# Mutating a helical minibinder against a DUF3024 protein

The target was a DUF3024 domain-containing protein, and the sequence used may represent just one domain of it. The binding site spanned a short helix, several strands and neighboring loops, including the loop at the C-terminus.

Target sequence: MAFNDIELANIEKCMEFFLEKRRPAEHLRDELDLQYRIEDDSVVIFEVRLLTWSNTRVEEPVAKIVYNQITGSWSLLWMDKDSNWHHYDEKMLGSFSDAIKLVEDDLQGYFFG

The binder was a 71-residue miniprotein that met this site with two helices.

Starting sequence: MKLSKEQIEELLDILYDRRRALKENHQRVFREDLANGSSDIRRKVRNYLYGKRKAAQSIIVYLIDEKKKFD

The predicted pose of the binder on its target:
């Protein structure tokens, strides 16, 4: 299921504030950047970096925030070295803003270096 | 002494690999805490690993800035 226009506007506003704080400075972004993608019922946050030996860019997923329309709640996931997603904790979150705040704070060191 | 653009690029590759390895070790220690219950020692190890990742990231940013001086 896809997000409606109101949900998209809220997600995009939250992501603008998040990226304003977490995105590398503009002059670095051709080599190291932080971006997001909206997919069906989820938002995926990923790092983009330039591979020096091939002069190509790779996306490395960092976090995934999933909406459950049945429960009206959100899940936060992180990616391990084998490309598997894991729940951040067992608690469901009440809003997209709650989820993105956990990613921004990164208190457990799951998302950023 | 001055680093060449090529030397900077080689250092960046090393640091990105190091940063990834530190992240993977941090995640592994945290999963062990979930499986076995939290411990003070493992929490200190996680904080140590996080600190090293933060340091690696700072050096990465510095080296990107130095590399751009060749542009």
């Amino acid at each position: 299921m896809a997000f409606n226009d109101i949900e998209l506007a809220n997600i995009e506003k939250c992501m603008e504030f998040f990226l304003e704080k977490r995105r590398p400075a503009e002059h670095l972004r051709d080599e190291l950047d932080l971006q997001y993608r909206i997919e069906d019922d989820s938002v995926v946050i990923f790092e983009v970096r330039l591979l020096t030996w091939s002069n190509t860019r790779v996306e490395e997923p960092v976090a995934k925030i999933v909406y459950n329309q049945i429960t009206g709640s959100w899940s936060l996931l992180w990616m391990d070295k084998d490309s598997n997603w894991h729940h951040y904790d067992e608690k469901m979150l009440g809003s997209f803003s709650d989820a993105i705040k956990l990613v921004e704070d990164d208190l457990q060191g799951y998302f950023f270096g | 002494m001055k680093l060449s653009k090529e030397q900077i690029e080689e250092l960046l590759d090393i640091l990105y690999d190091r940063r990834r390895a530190l992240k993977e070790n941090h995640q592994r220690v945290f999963r062990e805490d979930l499986a076995n219950g939290s411990s003070d020692i493992r929490r200190k190890v996680r904080n140590y690993l996080y600190g090293k990742r933060k340091a690696a990231q700072s050096i990465i940013v510095y080296l990107i800035d130095e590399k751009k001086k060749f542009d």

All structures and binding outcomes here came from computed predictions, and none was measured. Each design was made from the baseline, meaning the best sequence so far, and compared with it. Mutations always refer to the binder.

## Design 1: R19G

Here R19G lowered predicted binding, and it was dropped. Arg19, on the binder's first helix, had formed a salt bridge with the target's Glu47, despite lying near the target's like-charged Arg49. Glycine cannot make that bridge and tends to destabilize helices. Either could explain the loss, but the variant could not be placed reliably on the target.

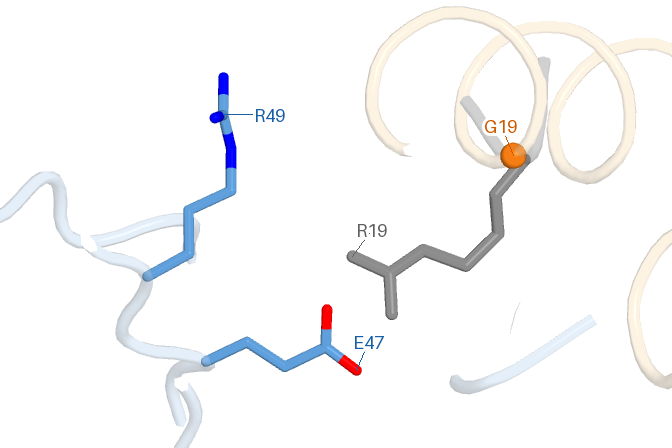
R19G beside target Glu47 and Arg49, with the old side chain in gray, the new residue in orange and the target's residues in blue. Here and below, any dashes link polar atoms that lie close in one sampled model; the text follows the consensus of the predictions, so the two can differ.

## Design 2: D13Y

The modeled complex suggested that D13Y left binding about the same, so the baseline stayed. On the first helix, Asp13 had hydrogen-bonded to target Thr52, whereas tyrosine rested against target Trp53. Trading a polar contact for an aromatic one was apparently an even exchange.

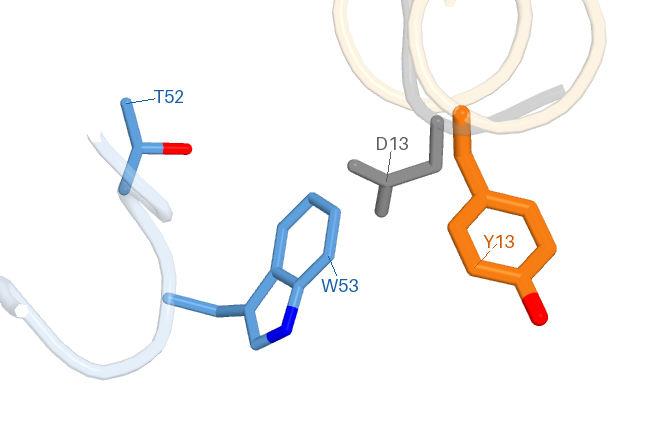
D13Y with target Thr52 and Trp53.

## Design 3: F30M

F30M against the baseline was a predicted tie, and the mutation was set aside. Phe30, on the first helix, had leaned on target Tyr110. Methionine kept that contact and reached target Gln108, while binder Lys23 gained a hydrogen bond to the backbone of target Phe111. The flexible hydrophobic chain seemed an adequate substitute for the ring.

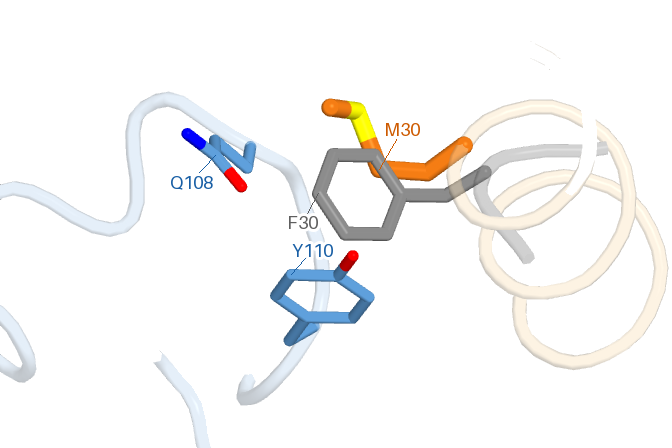
F30M with target Gln108 and Tyr110.

## Design 4: R19V

Carrying R19V, the binder was predicted to be far weaker, so Arg19 stayed. No dependable pose emerged. Valine, like glycine, cannot pair with target Glu47 and suits a helix less well than arginine, though the contacts did not explain why this loss was larger.

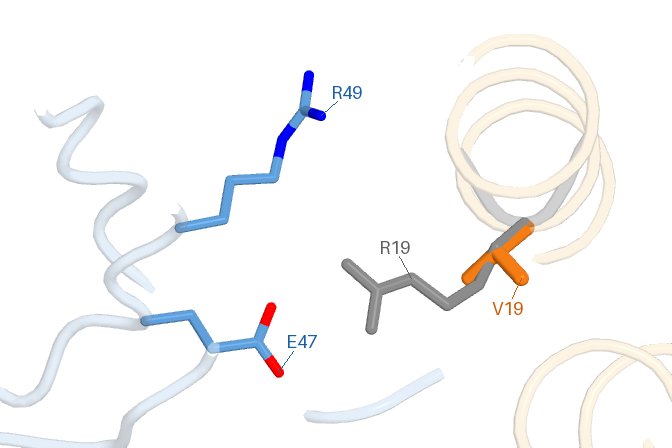
R19V with target Glu47 and Arg49.

## Design 5: K68T

Here K68T kept predicted binding steady and was not adopted. Near the end of the second helix, Lys68 had made a salt bridge with target Asp30 and a hydrogen bond to the backbone of target His27. Threonine only grazed His27, suggesting that those bonds added little overall.

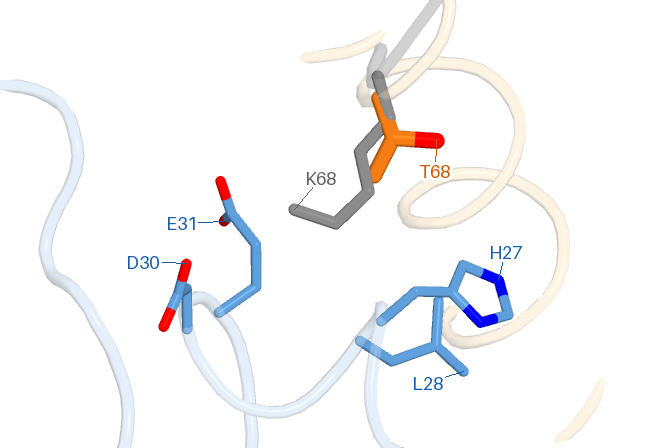
K68T with target His27, Leu28, Asp30 and Glu31.

## Design 6: R46Q

Modeling suggested that R46Q made no real difference to binding, and the baseline stood. Arg46, on the second helix, had hydrogen-bonded to target Gln108. Glutamine found no lasting partner, and binder Tyr50 lost its contact with target Gly109. Both contacts looked dispensable.

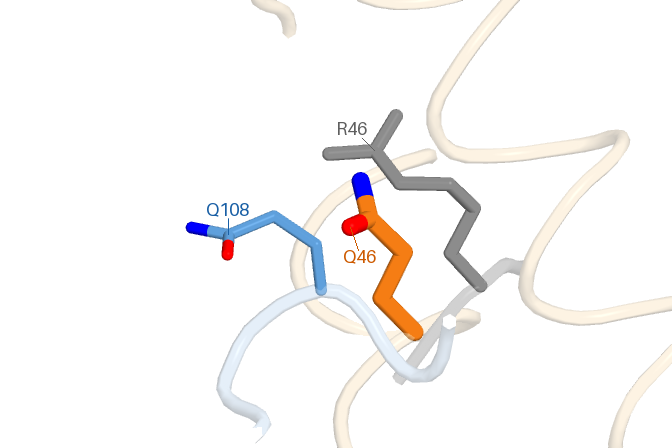
R46Q with target Gln108.

## Design 7: I64K

Between I64K and the baseline, predicted binding heavily favored the baseline. Ile64, on the second helix, had nestled against target Leu28, Glu31 and Leu32. The lysine variant had no trustworthy pose, but a charge between two leucines would plausibly be costly, even with a glutamate nearby.

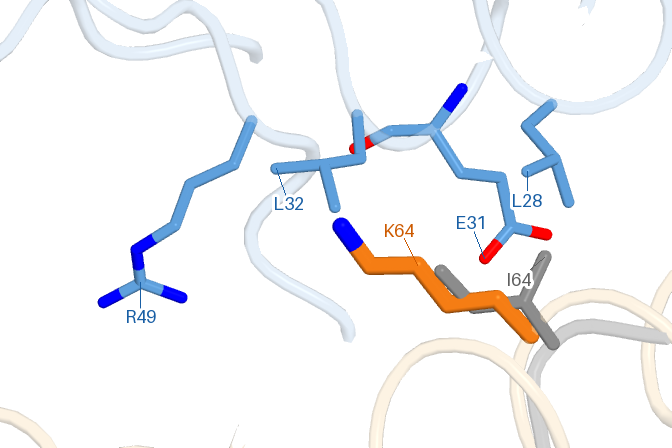
I64K laid onto the earlier design's pose, with target Leu28, Glu31, Leu32 and Arg49.

## Design 8: D13N

With D13N, the binder was expected to bind about as well as the baseline, which stayed in place. Asparagine preserved the hydrogen bond to target Thr52, and binder Lys23 gained one to the backbone of target Phe111. As with tyrosine, removing this negative charge seemed harmless.

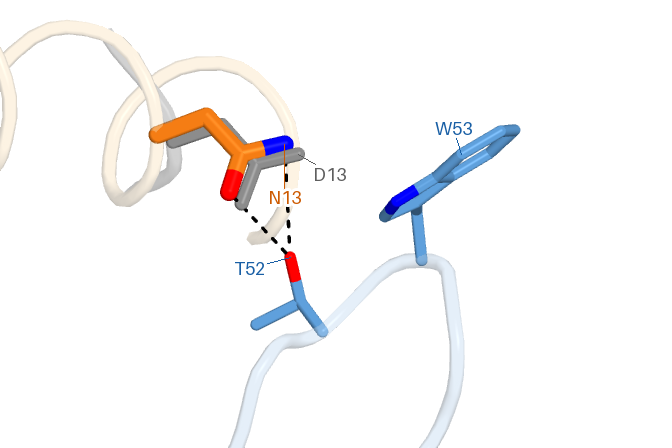
D13N with target Thr52 and Trp53.

## Design 9: F30V

Here F30V left computed binding level and was not kept. Valine retained the contact with target Tyr110 and added target Gln108. Binder Lys23 also bonded to the backbone of target Phe111, and binder Arg53 settled against target Phe112. Position 30 apparently did not need an aromatic ring.

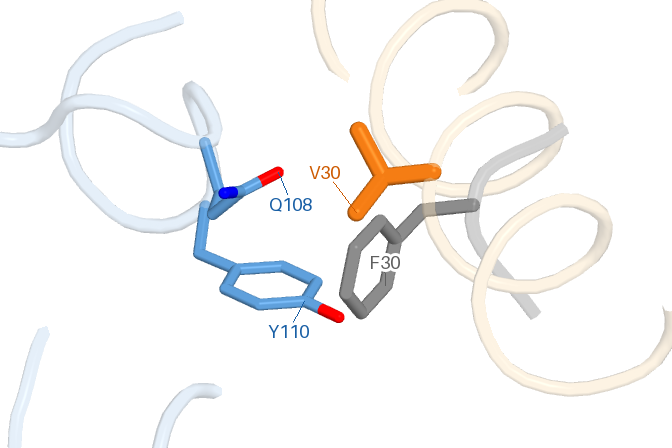
F30V with target Gln108 and Tyr110.

## Design 10: V61L

The modeled complex suggested that V61L tightened binding, making this the new baseline. Val61, on the second helix, had only brushed target Leu28. Leucine packed against both Pro24 and Leu28 of the target, and binder Asp65 gained contact with that same Leu28. The longer side chain probably filled hydrophobic space that valine could not reach.

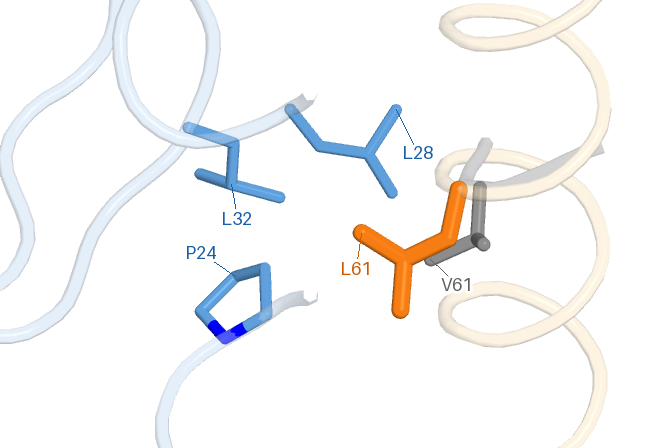
V61L with target Pro24, Leu28 and Leu32.

## Design 11: K67L

For K67L against the new baseline, the predicted advantage went to the baseline. Lys67, on the second helix, had formed a salt bridge with target Glu31. Leucine merely skimmed target Glu31 and Thr52, so the lost charge pair was the likely cause.

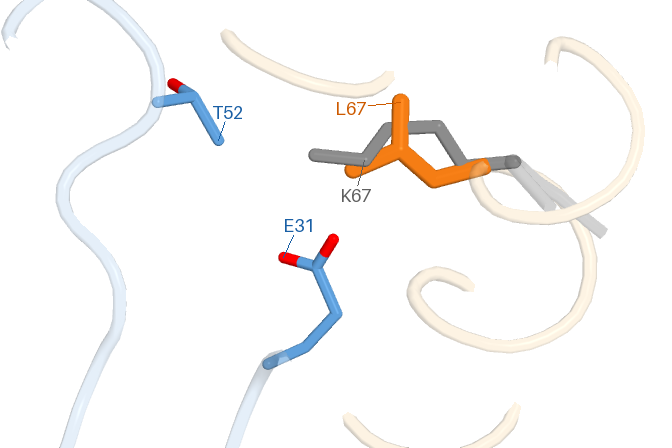
K67L with target Glu31 and Thr52.

## Design 12: D65N

Carrying D65N, the binder was predicted to be essentially no different, and Asp65 stayed. At this second-helix position, both side chains hydrogen-bonded to target His27 and lay against target Leu28. Shape and hydrogen bonding seemed to matter more than charge.

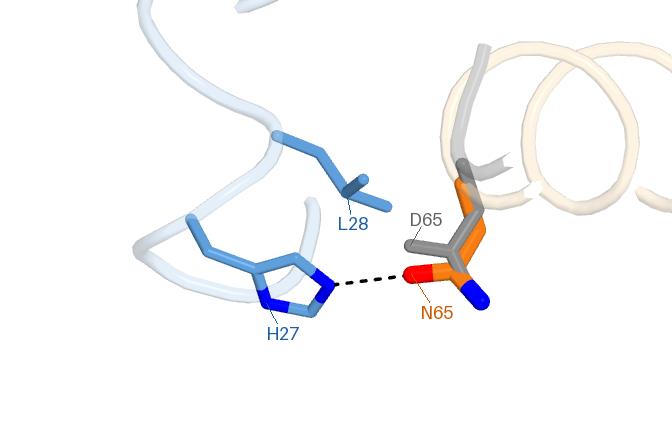
D65N with target His27 and Leu28.

## Design 13: R53K

Here R53K held predicted binding steady and was not carried forward. Arg53, on the second helix, had rested on target Gly113. Lysine kept that contact, packed against target Phe112 and bonded to its backbone, but also came close to target Arg22. Repulsion may have offset the gains.

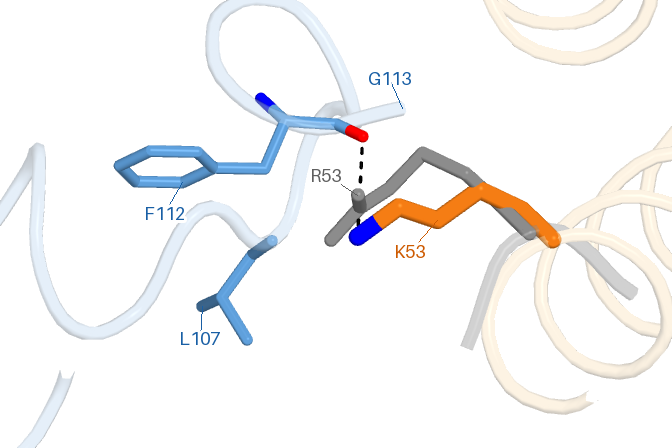
R53K with target Leu107, Phe112 and Gly113.

## Design 14: R46N/Y50M

Modeling suggested that R46N/Y50M strengthened binding, and both second-helix mutations joined the baseline. Binder Arg46 had no stable partner in the previous baseline, whereas asparagine hydrogen-bonded to the backbone of target Leu107 and Gly109 and packed against Leu107. Binder Tyr50 had lain against target Gln108 and Gly109, while methionine only lightly touched target Asp106 and Gly109.

Elsewhere, binder Arg19 gained packing and a backbone hydrogen bond with target Gly113, and binder Arg42 bonded to target Gln108. Smaller side chains may have let the C-terminal loop fit more closely, but neither mutation was tested alone.

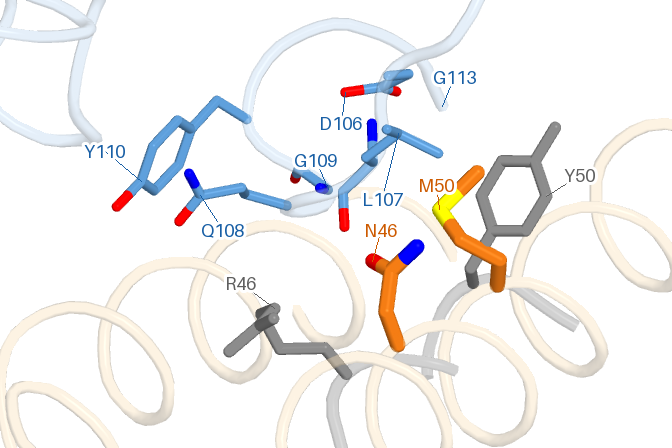
R46N/Y50M with target Asp106, Leu107, Gln108, Gly109, Tyr110 and Gly113.

## Design 15: K68H

K68H versus the baseline came out even in predicted binding, so Lys68 remained. Histidine replaced the salt bridge to target Asp30 with a hydrogen bond, bonded to the backbone of target His27 and touched target Leu28. Together with K68T, this suggested a tolerant position.

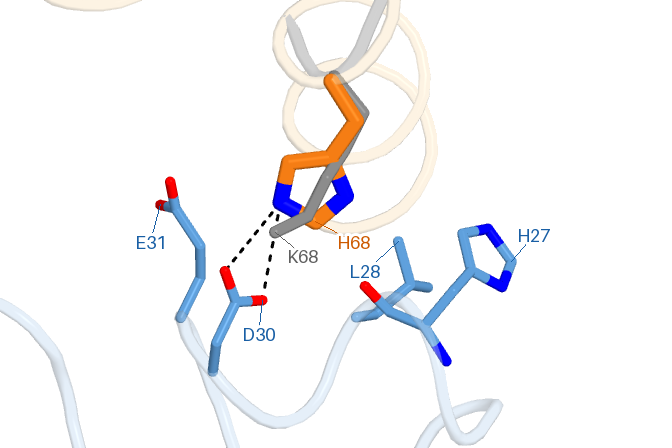
K68H with target His27, Leu28, Asp30 and Glu31.

## Design 16: F30M

With F30M added to the current baseline, the binder was predicted to be stronger, and the mutation was kept. Both phenylalanine and methionine packed against target Gln108. Binder Arg53 gained contact with target Gly113, while binder Asn46 lost its packing against target Leu107.

These shifts did not clearly explain the gain. The same mutation had tied in the starting sequence, so its value may have depended on the intervening changes.

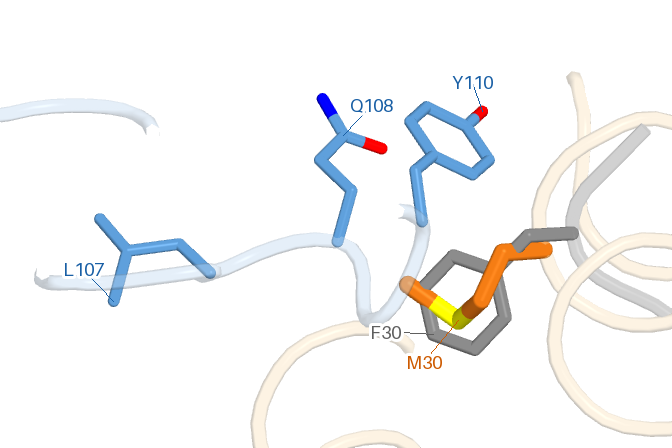
F30M with target Leu107, Gln108 and Tyr110.

## Design 17: E24Q/Q27K

Here E24Q/Q27K sharply lowered predicted binding, and the pair was dropped. On the first helix, Glu24 had lain against target Lys81, which glutamine hardly reached. Lysine at position 27 kept the packing against target Trp78 and Tyr110 and the bond to the backbone of target Met79, but lost the bond to the Tyr110 backbone.

Binder Arg31 also lost hold of target His86, and binder Asn46 shifted its packing from target Gln108 to Leu107. A more positive surface near target Lys81 may have compounded the lost bonds, though the two mutations' effects could not be separated.

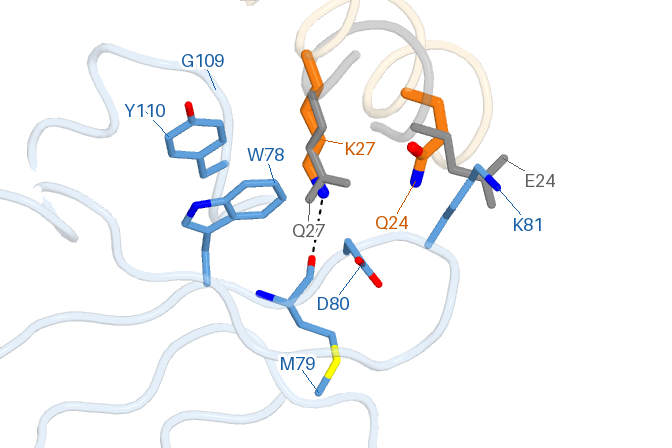
E24Q/Q27K with target Trp78, Met79, Asp80, Lys81, Gly109 and Tyr110.

## Design 18: R42K

The modeled complex suggested that R42K left binding about unchanged, so the baseline held. On the second helix, lysine lost arginine's hydrogen bond to target Gln108. Binder Asn46 lost its packing against that residue and its bond to the backbone of target Gly109. A new bond from binder His26 to the target's Gln108 backbone may have compensated.

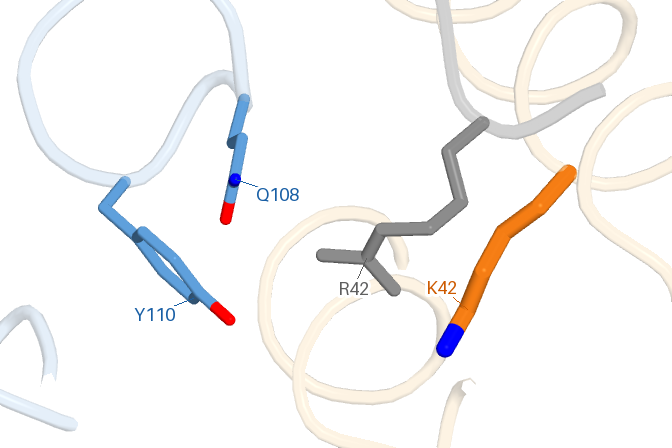
R42K with target Gln108 and Tyr110.

## Design 19: N46A/K67T

Set against N46A/K67T, the baseline had a large predicted advantage and was retained. Alanine lost asparagine's bonds to the backbone of target Leu107 and Gly109, and threonine lost lysine's salt bridge to target Glu31. Binder Arg31, Arg42 and Lys68 also shed contacts, although binder Lys23 gained packing along target Phe111 to Gly113. Weakening two separate patches probably explained the drop, but each mutation's share was unknown.

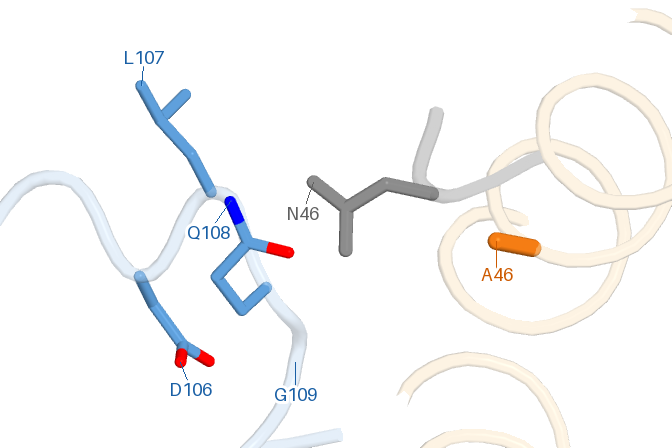
N46A with target Asp106, Leu107, Gln108 and Gly109.

## The resulting binder

The best overall was design 16, carrying F30M/R46N/Y50M/V61L. Its predicted binding ranked far above that of the starting sequence, and its interface was modeled with confidence.

Final sequence: MKLSKEQIEELLDILYDRRRALKENHQRVMREDLANGSSDIRRKVNNYLMGKRKAAQSIILYLIDEKKKFD

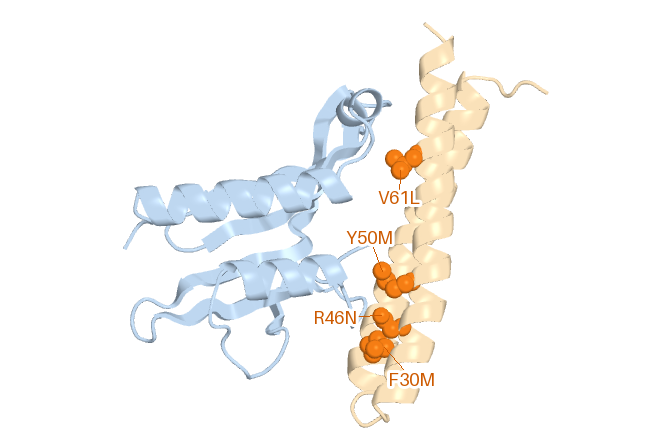
The whole final complex, with the target in pale blue, the binder in pale orange and the side chains that differ from the start as orange spheres.

## What this target wants from a binder

Around the target's Pro24, Leu28 and Leu32, the predictions favored hydrophobic side chains with enough reach, namely binder Leu61 and Ile64. They also favored positive partners for two target glutamates, with binder Arg19 facing Glu47 and binder Lys67 facing Glu31.

Along the target's C-terminal loop, the preferred combination was binder Asn46, whose short amide bonded to the loop's backbone, together with Met50. Methionine at binder position 30 was favored in the background that already held this pair and Leu61. Near target Trp78 and Lys81, the predictions preferred binder Glu24 and Gln27, an acid and a neutral amide tested only as a pair.

Binder positions 13, 42, 53, 65 and 68 tolerated the substitutions tried, and extra contacts alone often brought no predicted gain. The predictions argued against putting lysine at position 64, removing the positive charge at 19 or 67, making the 24/27 pair more positive, or stripping the polar contacts from 46 and 67 together.